User: The target is a UPF0033 domain-containing protein from Alphaproteobacteria, possibly a single domain of it: MDDQGDMILDLRGVRCPQPVLRAKKALRNVPVGGALVLECTDPLTVIDIPHFVNQTGHHLSDQSQREQLYIFRIVKQR

The starting design is a 90-residue minibinder: GLSDEEMDEYARVVAELVRPYMGLPMSAVVSILSTGAASMLRAGASEREIRSQKDFDTAVLMAFGVERDEARRSTDSIWDLALLEVEDER

Predicted complex (target, then binder):
Amino acid sequence: MDDQGDMILDLRGVRCPQPVLRAKKALRNVPVGGALVLECTDPLTVIDIPHFVNQTGHHLSDQSQREQLYIFRIVKQR
Amino acid sequence: GLSDEEMDEYARVVAELVRPYMGLPMSAVVSILSTGAASMLRAGASEREIRSQKDFDTAVLMAFGVERDEARRSTDSIWDLALLEVEDER
Repeated sequence: MDDQGDMILDLRGVRCPQPVLRAKKALRNVPVGGALVLECTDPLTVIDIPHFVNQTGHHLSDQSQREQLYIFRIVKQR
Repeated sequence: GLSDEEMDEYARVVAELVRPYMGLPMSAVVSILSTGAASMLRAGASEREIRSQKDFDTAVLMAFGVERDEARRSTDSIWDLALLEVEDER
């Protein structure tokens, strides 16, 4: 959880396909309108996470990169 | 279940079957396998049918480049999540 109540999922060192699978699992515990933040290091997540979010109908509200850290913020939709 | 050696051989066979689809991103592969798992669970597939499909799903992940041990773990994750989804519907 960050200061805004977002659920934080630490996926550093976790290789695809696990980041998508873990995000899918974690989203079960996020209320509609709530957010899940993923902290990833596998560069394939730049393709896989946006695709997953689009396929599930959720909203990717932020996507950033800092050095080798890829950060995604997913807002759970109904 | 298949031994490690049997799984390696099966993955080589499956790679030939999925060759036309090798351009798909991994998230698309996961989505396809997840949909299949949920469909089989909704249809009441037997334990033997599920075990056979898990072997195939693992081989598919390996064909897309996932290491064998991770492919086994990821297949279990796919099926565990599919079961939770189907249970939520009931």

How does it sit on the target?

Expert: All structures and binding changes described here are predictions, not measurements. The binder mainly uses helices 2 and 4. On helix 2, M26 and V30 rest against the target's P17 and L21, respectively. The backbones of M26 and S27 hydrogen-bond to target D48, S27 also bonds to target H51, and S31 to target Q55. From the binder's loops, P25 meets target H51 and V66 meets target P17.

Along helix 4, E70, S74 and S77 hydrogen-bond to target Q18. I78 touches target L21, L81 lies across target K24 and K25, and L84 leans on target R28, which forms a salt bridge with binder D88.

User: What does L81H do to the binder?

Expert: This mutant scores below the parent sequence, meaning the best design so far. Leucine on helix 4 lies against target K24 and K25, whose long hydrocarbon stems probably suit it better than they suit a polar ring. The mutant has no reliable pose to confirm that.

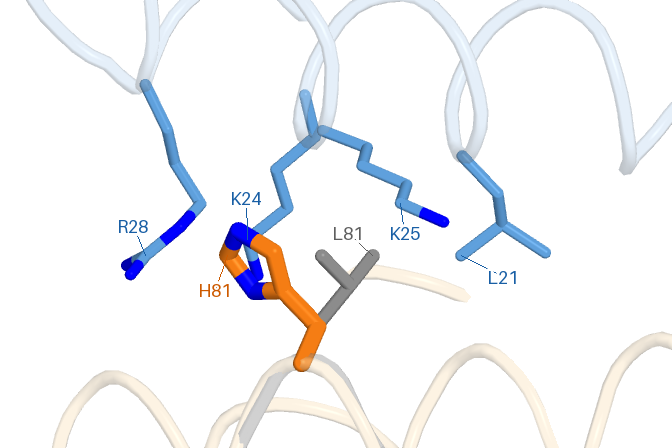
L81H overlaid on the parent's pose near target L21, K24, K25 and R28, with the old side chain gray, the new one orange and target residues blue. Dashes in these pictures mark polar contacts in a single prediction; the text follows the consensus of the predictions, so the two can differ.

User: And L81E together with L84D?

Expert: The pair is predicted to be harmful. Acids might seem natural partners for target K24, K25 and R28, but the leucines' nonpolar contact may be worth more. The new contacts are uncertain, and the loss can't be divided between the mutations.

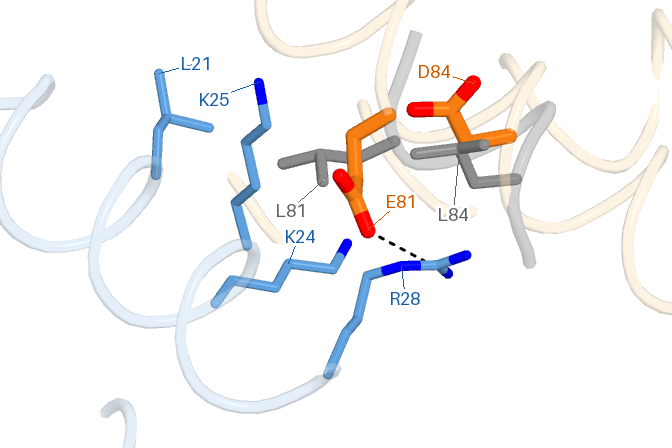
L81E and L84D beside target L21, K24, K25 and R28.

User: What about E85K?

Expert: It is predicted to bind more weakly. E85, on helix 4, only grazes target R28, and the lysine can't be placed with confidence, so contacts explain little. A positive charge near that arginine may be repelled.

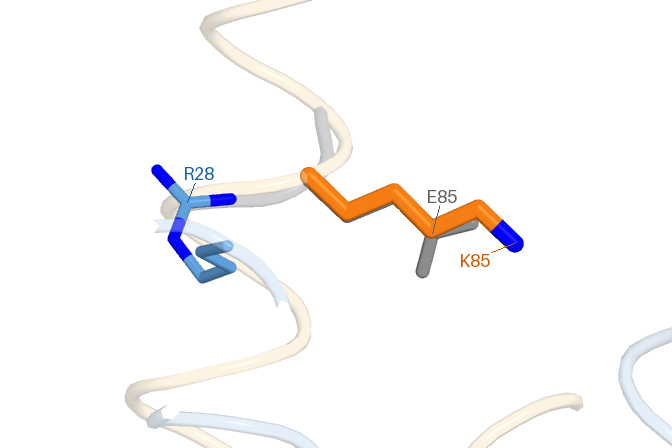
E85K overlaid on the parent's pose near target R28.

User: How does S27Q fare?

Expert: It scores about level with the parent sequence and isn't kept. Glutamine on helix 2 retains the backbone bond to target D48, reaches target V20 and F52, and hydrogen-bonds to Q55 instead of H51. Meanwhile, binder M26 loses its bond to D48, binder V30 shifts from target L21 to P17, and binder S77 picks up L21. The gains and losses seem to cancel.

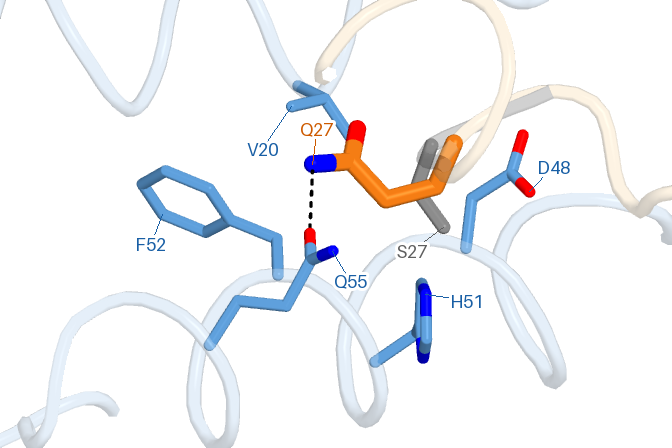
S27Q among target V20, D48, H51, F52 and Q55.

User: What happens with L81W?

Expert: Weaker binding is predicted. Tryptophan is hydrophobic, but its broad, rigid ring may not fit where leucine meets target K24 and K25. With no dependable pose, that remains an inference.

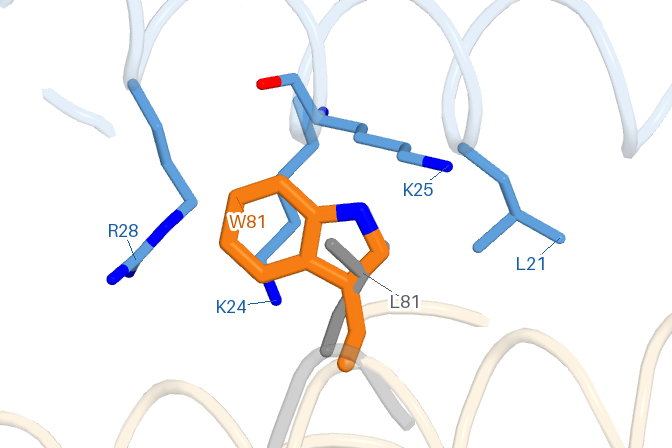
L81W beside target L21, K24, K25 and R28.

User: And L81N?

Expert: This scores below the parent sequence too, with its placement unresolved. Asparagine is near leucine in size but polar, which suggests that the target's lysine stems favor nonpolar character as well as a particular shape.

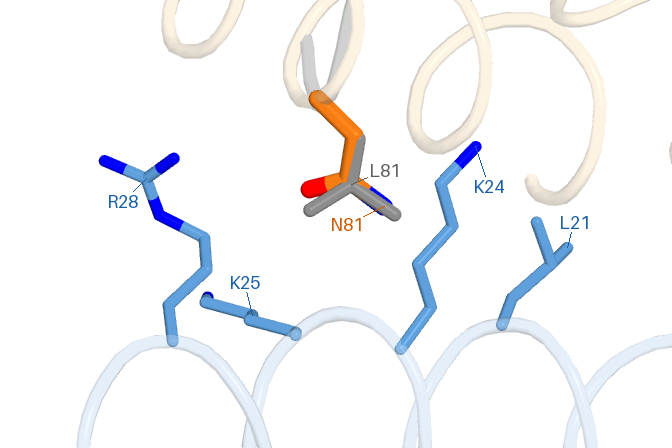
L81N overlaid on the parent's pose near target L21, K24, K25 and R28.

User: What does M26I change?

Expert: It is predicted to be harmless, though it isn't carried forward. Isoleucine on helix 2 keeps the contact with target P17 and the backbone bond to D48. It also rests against D48, while binder V30 gains P17. Apparently either aliphatic side chain can cover the proline.

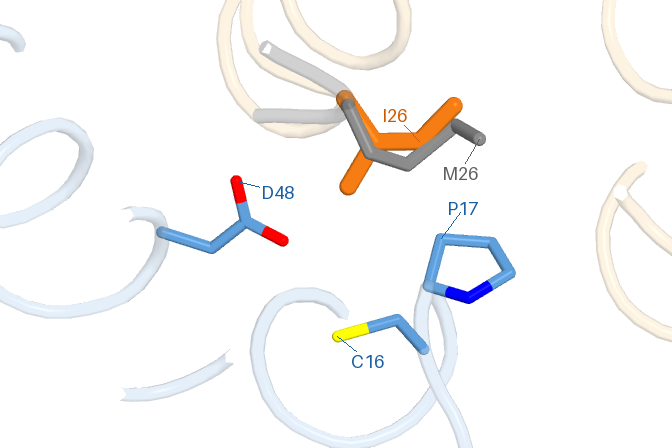
M26I beside target C16, P17 and D48.

User: How about S31Q?

Expert: The mutant scores about the same, so the parent sequence stays. Serine's hydrogen bond from helix 2 to target Q55 gives way to simple contact, suggesting that the bond contributes little.

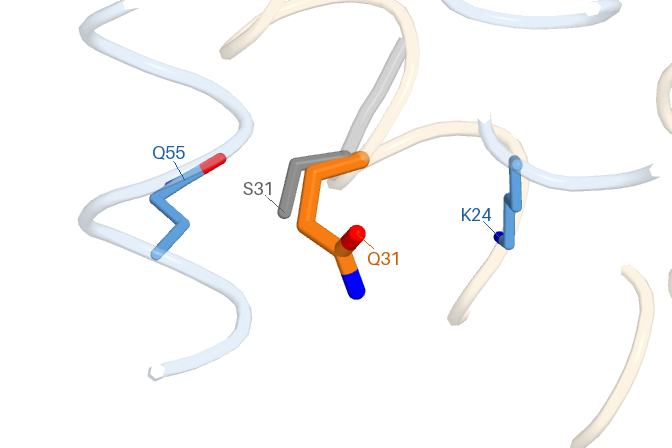
S31Q near target K24 and Q55.

User: What is the effect of D88G?

Expert: The mutation is predicted to be harmful. Glycine can't make aspartate's salt bridge to target R28, and its flexibility may also loosen the end of helix 4. How this mutant sits is unclear.

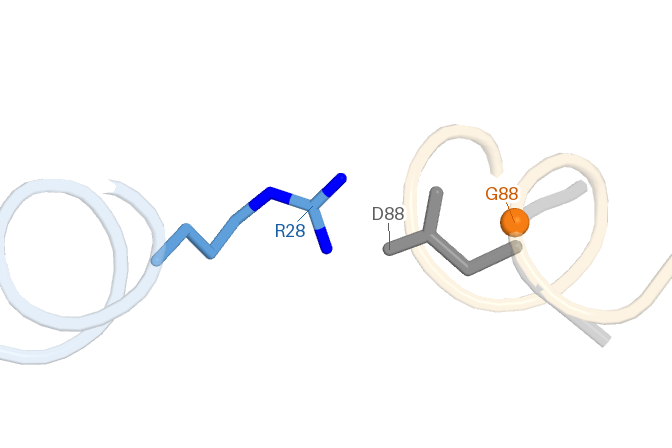
D88G beside target R28.

User: What if M22K and S31A come together?

Expert: This mutant scores above the parent sequence and takes its place. Binder position 22, in a loop, has no lasting target contact with either side chain, while A31 gives up the hydrogen bond and only brushes target Q55. The contacts don't explain the gain. Alanine may steady helix 2, or lysine may suit the loop, but neither mutation is tested alone.

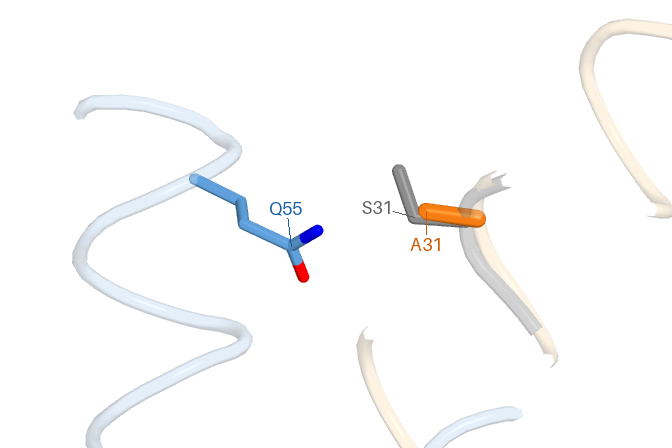
S31A beside target Q55.

User: On that new parent, what does E70N do?

Expert: It is predicted to bind far more tightly and is carried forward. Glutamate on helix 4 hydrogen-bonds to target Q18, whereas asparagine bonds to the backbone of C16, in a target loop. The shorter, neutral amide can both donate and accept hydrogen bonds, and it may hold that loop more precisely.

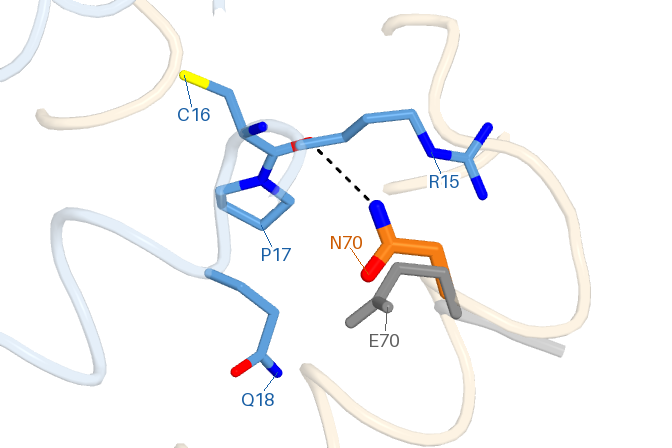
E70N among target R15, C16, P17 and Q18.

User: How do M26Y and L81Y do as a pair?

Expert: They score far below the parent sequence. In the parent, M26 covers target P17 and bonds to D48 through its backbone, while L81 meets target L21, K24 and K25. The mutant yields no trustworthy pose. Aromatic rings could crowd either site, but their separate effects are unknown.

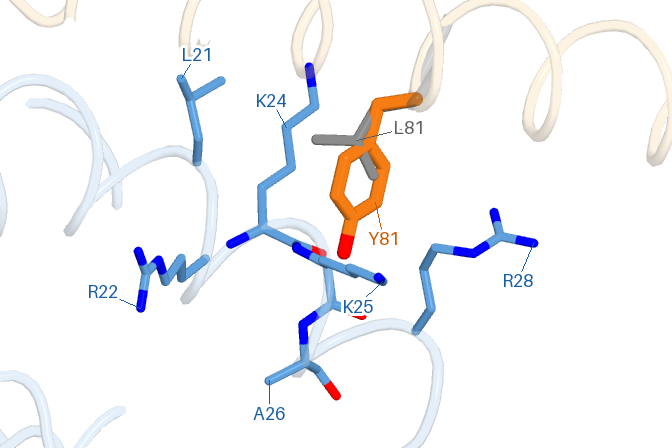
L81Y overlaid on the parent's pose near target L21, R22, K24, K25, A26 and R28.

User: And M26K by itself?

Expert: It is predicted to bind much more weakly. The lysine's contacts can't be established, but since methionine and isoleucine both serve here, a charge is probably a poor match for the nonpolar ring of target P17, even with target D48 nearby.

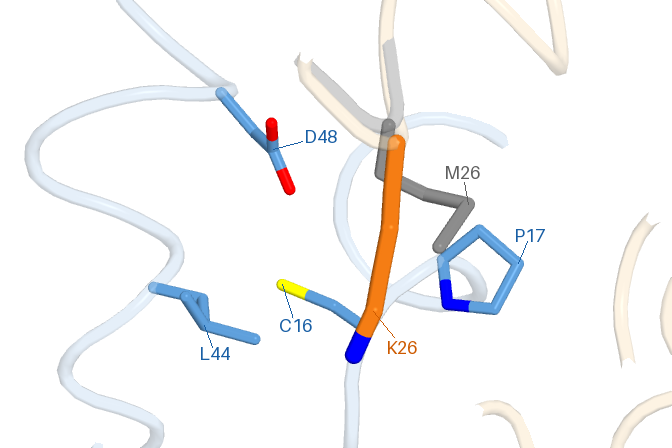
M26K overlaid on the parent's pose near target C16, P17, L44 and D48.

User: What about E67S?

Expert: That mutation is predicted to be very harmful. In the parent sequence, E67 reaches from a binder loop to form a salt bridge with target R15. Serine, short and uncharged, makes no persistent contact, so the lost charge pair is the likely cause.

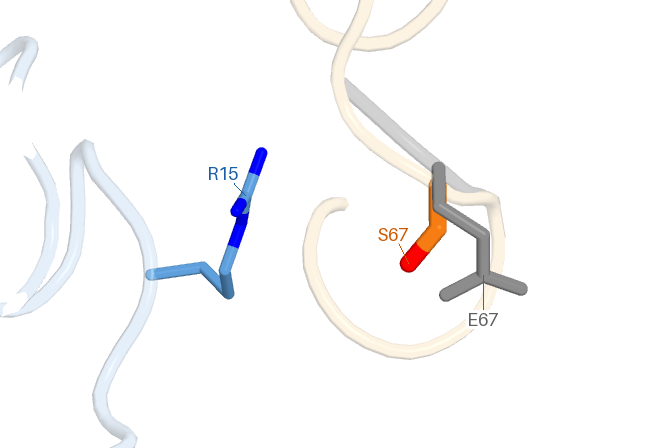
E67S beside target R15.

User: How does R73E compare?

Expert: It scores above the parent sequence and is kept. Arginine on helix 4 sits close to the like charge of target R15. Glutamate instead forms a salt bridge with target R22 and lies against Q18, plausibly turning repulsion into attraction.

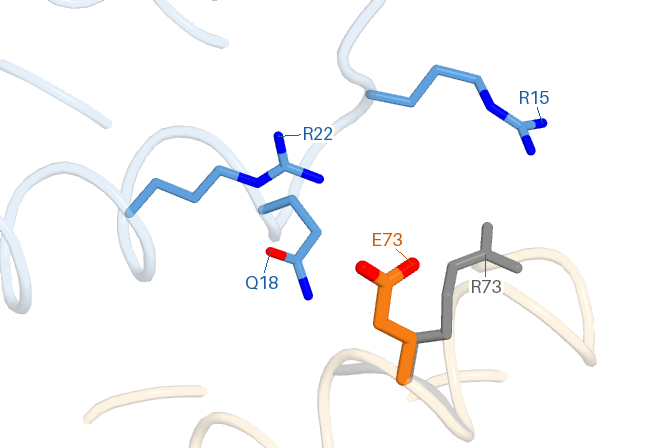
R73E among target R15, Q18 and R22.

User: What comes of S27A with S77D?

Expert: Predicted binding is essentially unchanged, and the pair isn't adopted. A27 loses the hydrogen bond to target H51 but still touches it and keeps the backbone bond to D48, while binder A28 gains contact with H51. On helix 4, D77 still bonds to target Q18 but leaves L21, and binder E73 slips off Q18. Neither serine appears essential, although the mutations could offset each other.

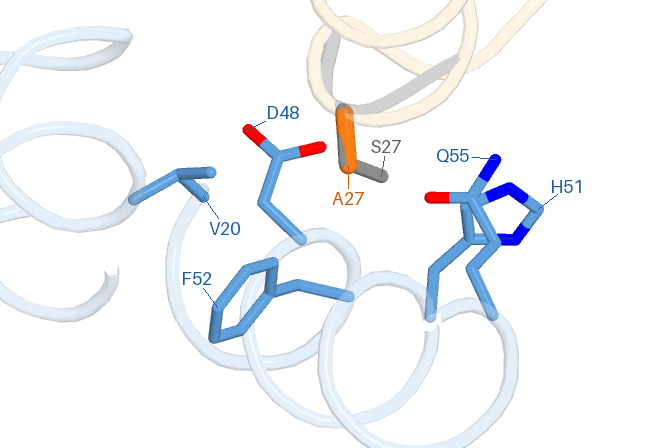
S27A among target V20, D48, H51, F52 and Q55.

User: Which design is best overall?

Expert: The one carrying M22K, S31A, E70N and R73E, which scores far above the start and has a confidently modelled interface: GLSDEEMDEYARVVAELVRPYKGLPMSAVVAILSTGAASMLRAGASEREIRSQKDFDTAVLMAFGVERDNARESTDSIWDLALLEVEDER

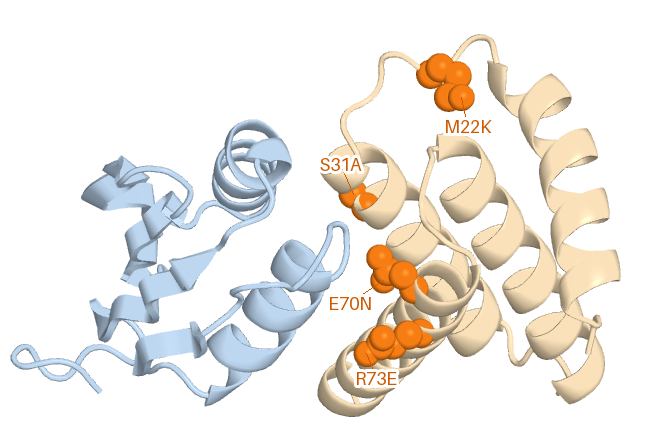
The final complex, with the target pale blue, the binder pale orange and side chains that differ from the start as orange spheres.

User: So what does this target want from a binder?

Expert: The predictions favor aliphatic side chains over the target's nonpolar surfaces. Binder M26, V30, V66 and I78 cover target P17 and L21, and binder L81 and L84 lie along target K24, K25 and R28. Position 26 accepts methionine or isoleucine, while leucine outscores every mutant tried at 81.

Around these contacts, they favor acids facing the target's arginines: E67 with R15, E73 with R22 and D88 with R28. They also strongly favor asparagine at binder position 70, bonded to the backbone of target C16. The binder backbone at 26 and 27 holds target D48, and S74 and S77 bond to target Q18, with some latitude in the side chains at 27, 31 and probably 77.

On the binder, the predictions argue against lysine at 26 or 85, arginine at 73, polar or aromatic residues at 81, and removing the acids at 67 or 88. A basic target residue doesn't always call for an acid: where the binder lies along its hydrocarbon stem, leucine can be the better predicted partner.